The surface this antibody Fv covered was a mostly helical patch on a bacterial bAvd-like domain-containing protein, taking in a short loop and a mix of charged, polar and aromatic side chains.

Target: MHDELIILTRCFDLLAWLVPKSETFPKVHRHTVVQRLVDSALDFQELLFRARKATGTTRRQRLQEADARLDELRLYLRLAHHWHWLNDGQYEHVGRQVAELGRLLGGWTKYEAEKRGTPG

Starting Fv: VH: QVQLVQSGAEVKKPGSSVKVSCKASGYGSTDYHMNWVRQAPGQGLEYLGIIYPDSANTNYNEKFKGRVTITADKSTSTAYMELSSLRSEDTAVYYCARLYVDINYYYVPKLVWGQGTMVTVSS VL: DVVMTQSPLSLPVTLGQPASISCRSSQSLVDSGGDNDLYWFQQRPGQSPRRLIYQNSYRASGVPDRFSGSGSGTDFTLKISRVEAEDVGVYYCMQDTPRPRTFGQGTKLEIK

All structures and effects here were computed, so treat them as plausible predictions that no measurement has verified. Binder residues carry VH or VL, and unprefixed residues are the target's. Numbering runs sequentially along each chain, not by an antibody scheme.

Our model estimated that the first step, VL Y39T in CDR-L1, greatly diminished binding. The tyrosine had rested against G89 and hydrogen-bonded to its backbone. Threonine was probably too short to do either, though the mutant gave no reliable complex to inspect.

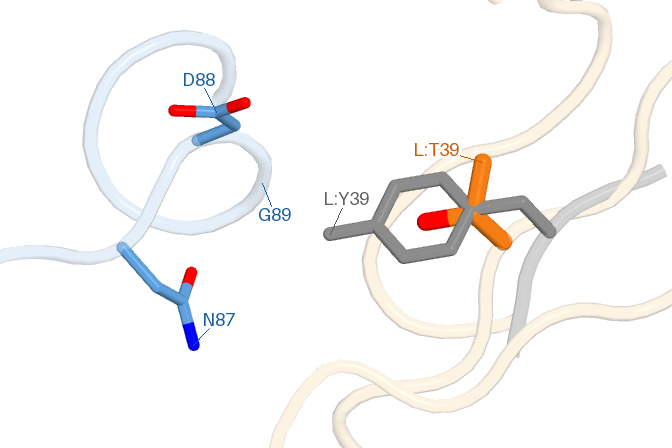
VL Y39T near target N87, D88 and G89, with the old side chain gray, the new one orange and the target's residues blue. Throughout, dashed lines are the polar contacts of just the one model drawn; some don't hold up in repeat predictions, and the text doesn't count them.

VH D54S (CDR-H2) with VH L99F and VH V101F (CDR-H3) was predicted to weaken binding. The new rings lay against H81 and D88, and against R78, respectively, but the valine's packing on Y91 and the aspartate's hydrogen bond to H82 disappeared, as did VL D31's bond to N87. Extra bulk apparently could not cover those losses.

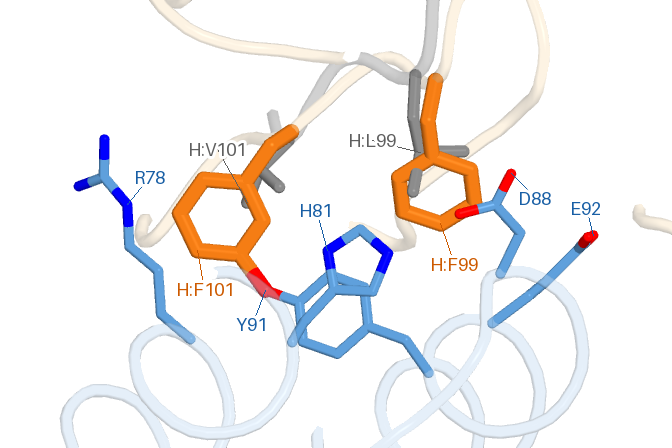
VH L99F and VH V101F with target R78, H81, D88 and Y91.

The predicted outcome for VH Y106L, compared with the running best, was a wash. This CDR-H3 tyrosine had only grazed A99 and leucine made no lasting contact, so there was seemingly little to lose. Tyrosine stayed.

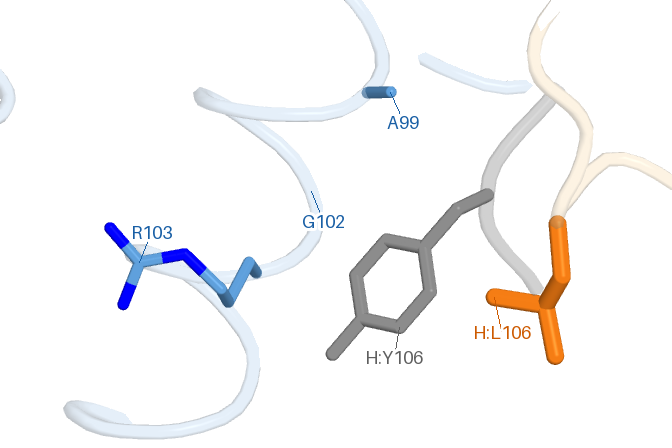
VH Y106L with target A99, G102 and R103.

Our model estimated that VH Y107D and VH V108Q (CDR-H3) plus VL T97V (CDR-L3) diminished binding. VH 107 had no stable contact either way, and VL V97 merely brushed N87. The visible loss was VH V108's packing against R96, a plausible cause that this step did not isolate.

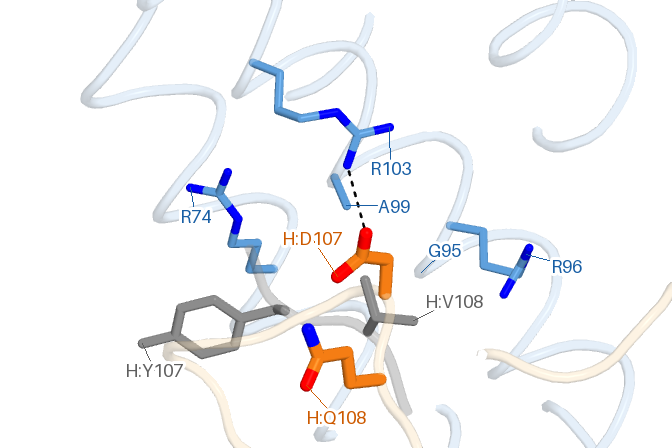
VH V108Q and VH Y107D with target G95, R96 and A99.

VL G33V in CDR-L1 was predicted to weaken binding severely. The glycine had sat just within reach of K21, T24 and Q90, and with valine the Fv could not be placed confidently. Perhaps a branched side chain did not fit, or the loop needed glycine's backbone freedom.

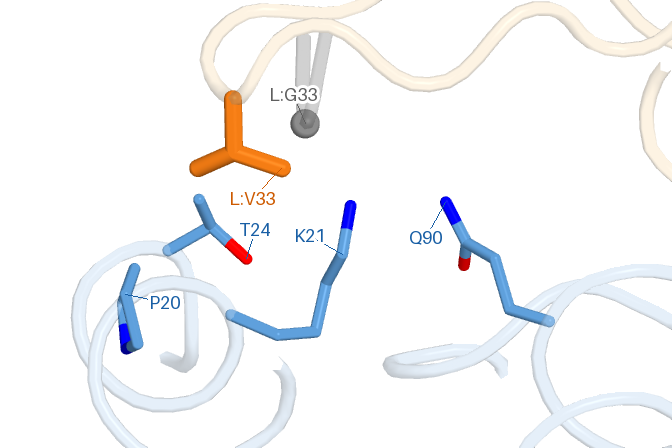
VL G33V with target K21, T24 and Q90.

For VL D37L, in the same loop, the computed outcome was a loss. Leucine could not replace aspartate's hydrogen bond to N87 and only skimmed N87 and Q90. VL D31 also lost its bond to N87, while gaining a salt bridge to K21. The N87 amide seemed to need a polar partner.

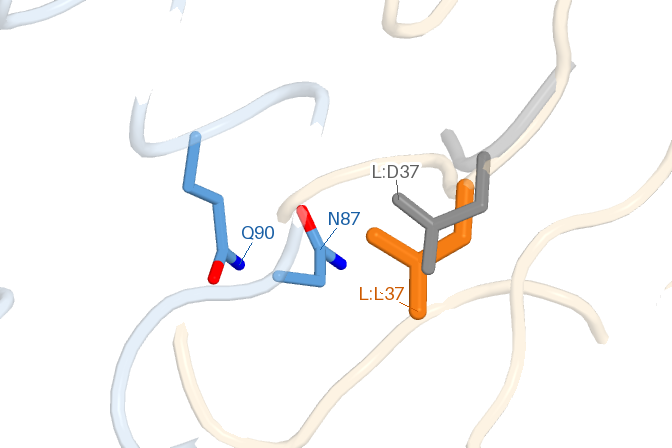
VL D37L with target N87 and Q90.

Our model estimated that VL D31S and VL D37G (CDR-L1) with VL Y58R (CDR-L2) sharply diminished binding. The aspartates had supplied hydrogen bonds to N87 and, from VL D31, to Q90, while the tyrosine had leaned on H93. No trustworthy structure emerged, and the blame could not be divided.

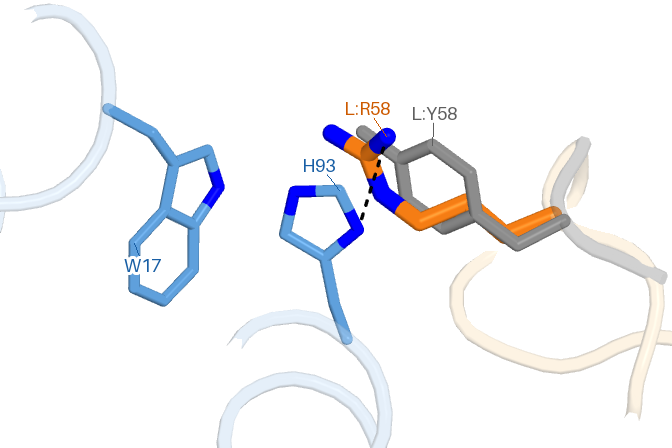
VL Y58R with target W17 and H93.

VH Y52N in CDR-H2 was predicted to weaken binding. The ring had covered H84, which the smaller asparagine did not hold. VH H33 picked up packing on H84 but lost its hydrogen bond to D88, so the cost may have spread to a neighbor.

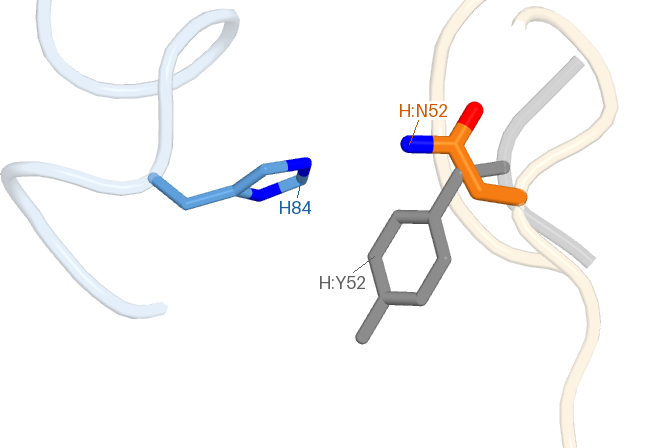
VH Y52N with target H84.

Against the running best, still the starting Fv, the predicted outcome for VH P109S in CDR-H3 was a gain. Proline had touched Y91, E92 and G95, whereas serine packed against E92 and hydrogen-bonded to it. VH I103 gained packing on R74 and L77 and a backbone hydrogen bond to R74, although VL Y39 stopped packing on G89. Removing the rigid proline may have let the loop settle differently. This became the running best.

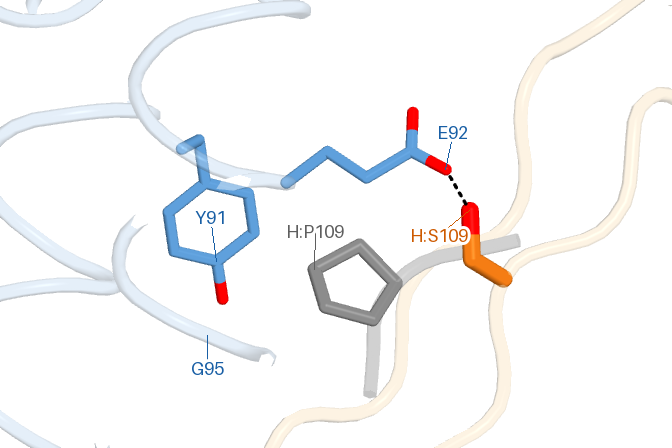
VH P109S with target Y91, E92 and G95.

Our model estimated that VH L99Y, VH I103E and VH S109M, all in CDR-H3, together barely changed binding. Tyrosine kept leucine's contact with D88. Glutamate traded isoleucine's broad packing and backbone bond for a salt bridge to R78, and methionine lay against Y91 and E92 without serine's hydrogen bond. That bond was thus perhaps dispensable, or compensated for. None of these mutations was kept.

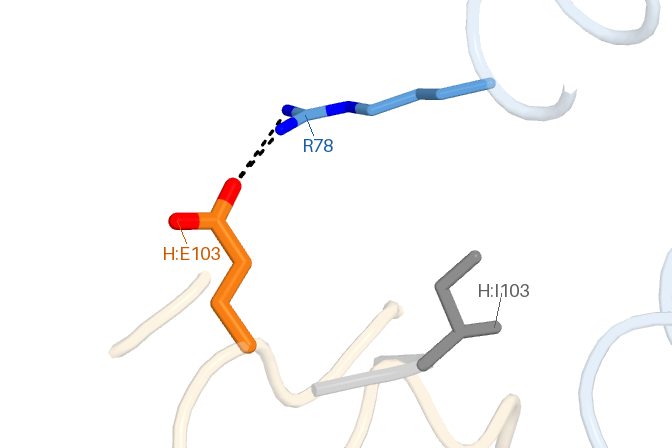
VH I103E with target R78, the old binder laid onto the new pose.

VL D35Q in CDR-L1 was predicted to weaken binding. Aspartate had formed a salt bridge with K21 and a hydrogen bond with Q90, while neutral glutamine only brushed W17. Bonds from VL D31 to N87 and from the VL G33 backbone to K21 went too, suggesting that the charge helped anchor the loop.

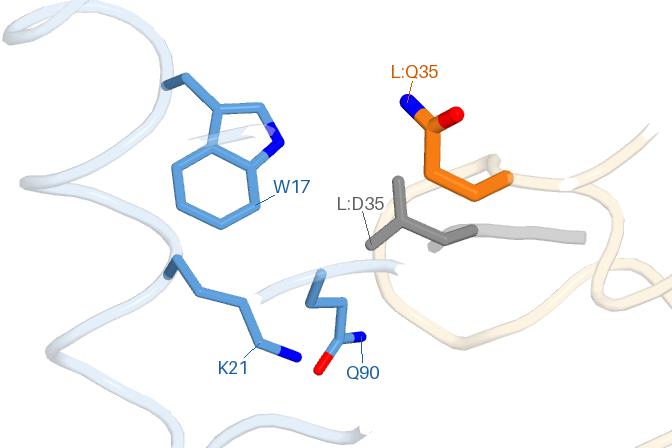
VL D35Q with target W17, K21 and Q90.

The computed outcome for VH D31N (CDR-H1), VH Y107W (CDR-H3) and VL Y54R (framework) was a heavy loss. Asparagine loosened the contact with H82. Tryptophan kept the packing VH Y107 by then had on G95, R96 and A99, but not its bond to the E92 backbone. Arginine formed a salt bridge with E92 but gave up tyrosine's contacts with G89, H93 and R96. Losing that broad coverage was a plausible culprit, though untested alone.

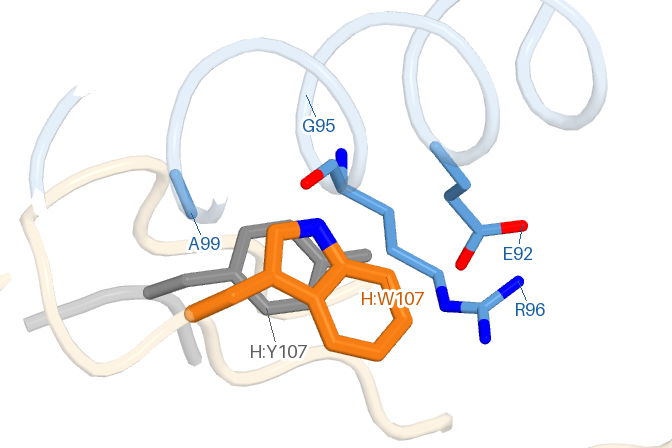
VH Y107W with target E92, G95, R96 and A99.

Our model estimated that VH S29Y (CDR-H1), VL D37N (CDR-L1) and VL D96E (CDR-L3) boosted binding. VH 29 made no stable contact before or after, and asparagine preserved the hydrogen bond to N87. Glutamate, like aspartate, sat near the negative D88, but now packed against N87 and D88 and hydrogen-bonded to the backbone of D88 and G89, presumably through its extra reach. VH Y100 and VH D102 also gained contacts with H81 and Y91, respectively. No mutation could take sole credit, and all three entered the running best.

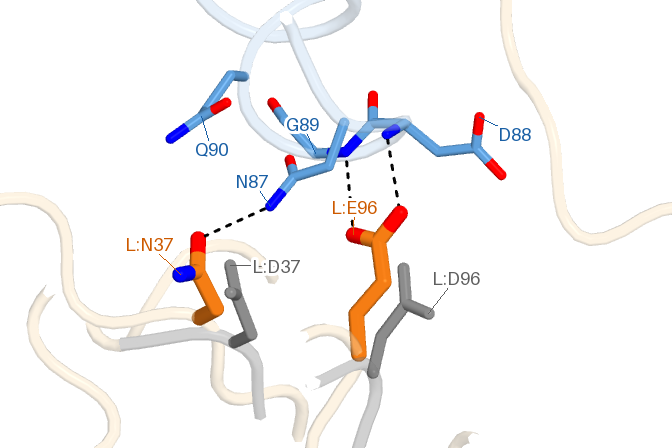
VL D96E and VL D37N with target N87, D88, G89 and Q90.

VH H33R in CDR-H1 was predicted to weaken binding. Histidine had packed against D88 and hydrogen-bonded to it, while arginine made a salt bridge there and bonded to H81. However, CDR-H3 lost VH Y100's packing on H81, VH V101's on E92 and VH D102's bond to Y91. Despite some new packing elsewhere, the long side chain may have displaced more than it added.

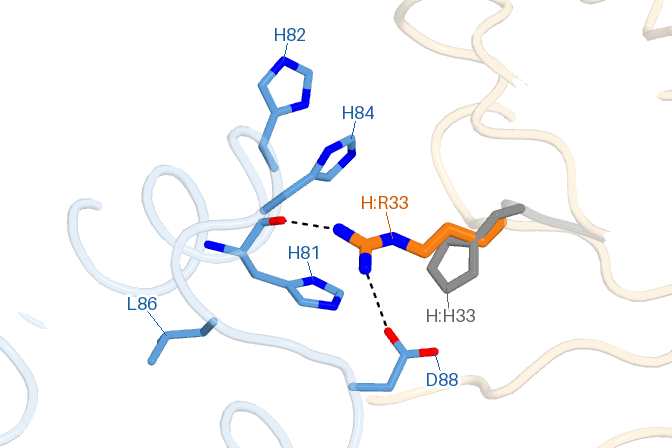
VH H33R with target H81, H82, H84 and D88.

Relative to the running best, the predicted outcome for VH I103V, VL Y39P and VL Y58D was a large loss. In CDR-H3, valine kept G95 but let go of R96 and A99. In CDR-L2, aspartate swapped packing on H93 for a hydrogen bond. In CDR-L1, proline lost the bond to the G89 backbone, and VL E96 also lost contacts with N87 and D88. The earlier threonine result made VL 39 the leading suspect.

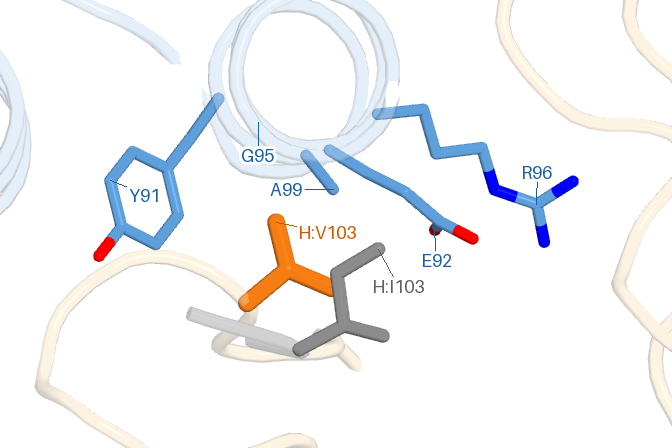
VH I103V with target G95, R96 and A99.

Our model estimated that VH S55D in CDR-H2 left binding essentially unchanged. Neither side chain engaged the target steadily, and renewed packing of VH D54 on H82 brought no evident benefit. Serine stayed.

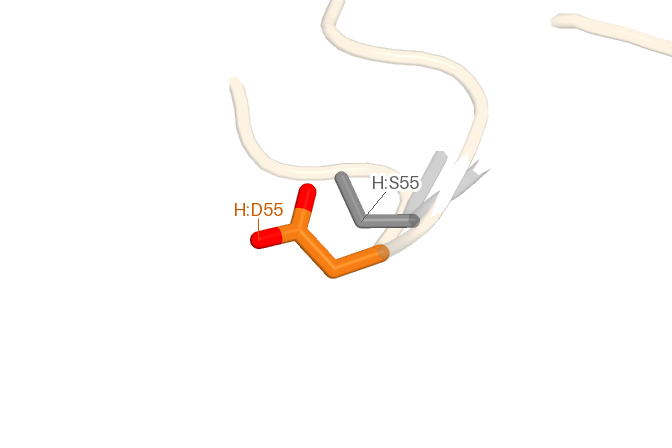
VH S55D, with no target residue close enough to draw.

VH H33N (CDR-H1), VH N104F (CDR-H3) and VL E96D (CDR-L3) were predicted to leave binding about the same. VH N33 kept the hydrogen bond to D88. Phenylalanine stayed on R74 and exchanged a bond to the G95 backbone for packing on G95, V98 and A99. Aspartate bonded to N87 but lacked glutamate's bonds to the target backbone. Gains and losses may have canceled, and the set was not kept.

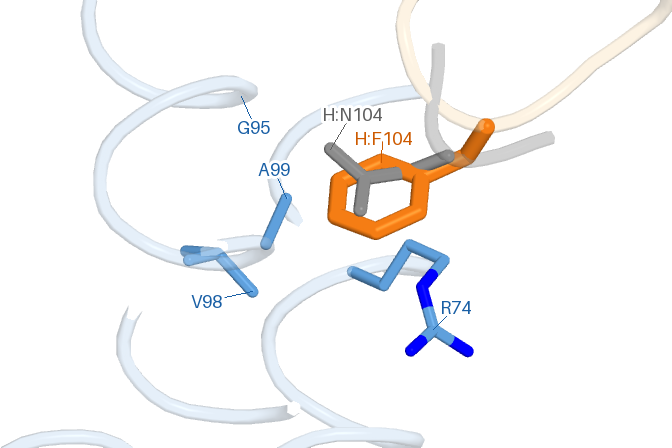
VH N104F with target R74, G95, V98 and A99.

The best design overall carried VH S29Y, VH P109S, VL D37N and VL D96E. It was predicted to bind far better than the start, with moderate confidence in the modelled interface.

Final Fv: VH: QVQLVQSGAEVKKPGSSVKVSCKASGYGYTDYHMNWVRQAPGQGLEYLGIIYPDSANTNYNEKFKGRVTITADKSTSTAYMELSSLRSEDTAVYYCARLYVDINYYYVSKLVWGQGTMVTVSS VL: DVVMTQSPLSLPVTLGQPASISCRSSQSLVDSGGDNNLYWFQQRPGQSPRRLIYQNSYRASGVPDRFSGSGSGTDFTLKISRVEAEDVGVYYCMQETPRPRTFGQGTKLEIK

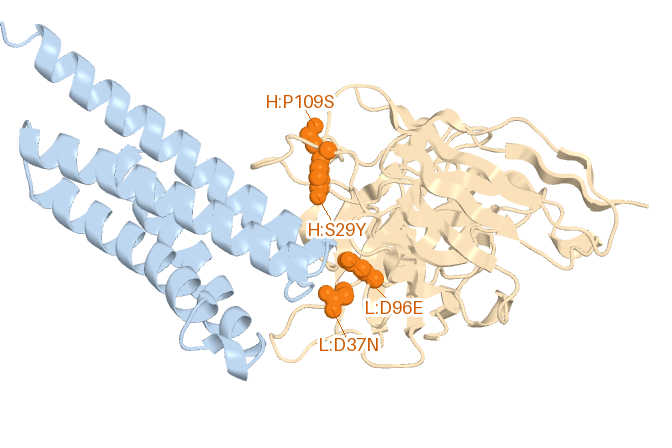
The final complex, target pale blue and binder pale orange, with side chains that differ from the start as orange spheres.

The predictions favored polar partners of suitable length along target N87 to Q90: tyrosine at VL 39 for the G89 backbone, asparagine or aspartate at VL 37 for N87, and a compact hydrogen-bonding residue at VH 33 for D88, which also paired with VL R101. Glutamate at VL 96 looked useful but was never tested alone. Near K21, they favored aspartate at VL 35 and glycine at VL 33.

Around that center, they favored tyrosine at VH 52 against H84 and, less certainly, at VL 54 and VL 58 against H93. VH 100 to 105 covered the helical surface around R78, Y91 and G95, and that loop fared better with serine than proline at VH 109, while VH 55 and VH 106 tolerated the mutations tried. By these predictions, avoid shrinking the contacting tyrosines, adding bulk at VL 33, neutralizing VL 35 or facing N87 with a hydrophobic residue at VL 37, and be wary of arginines that buy a salt bridge at the expense of existing packing.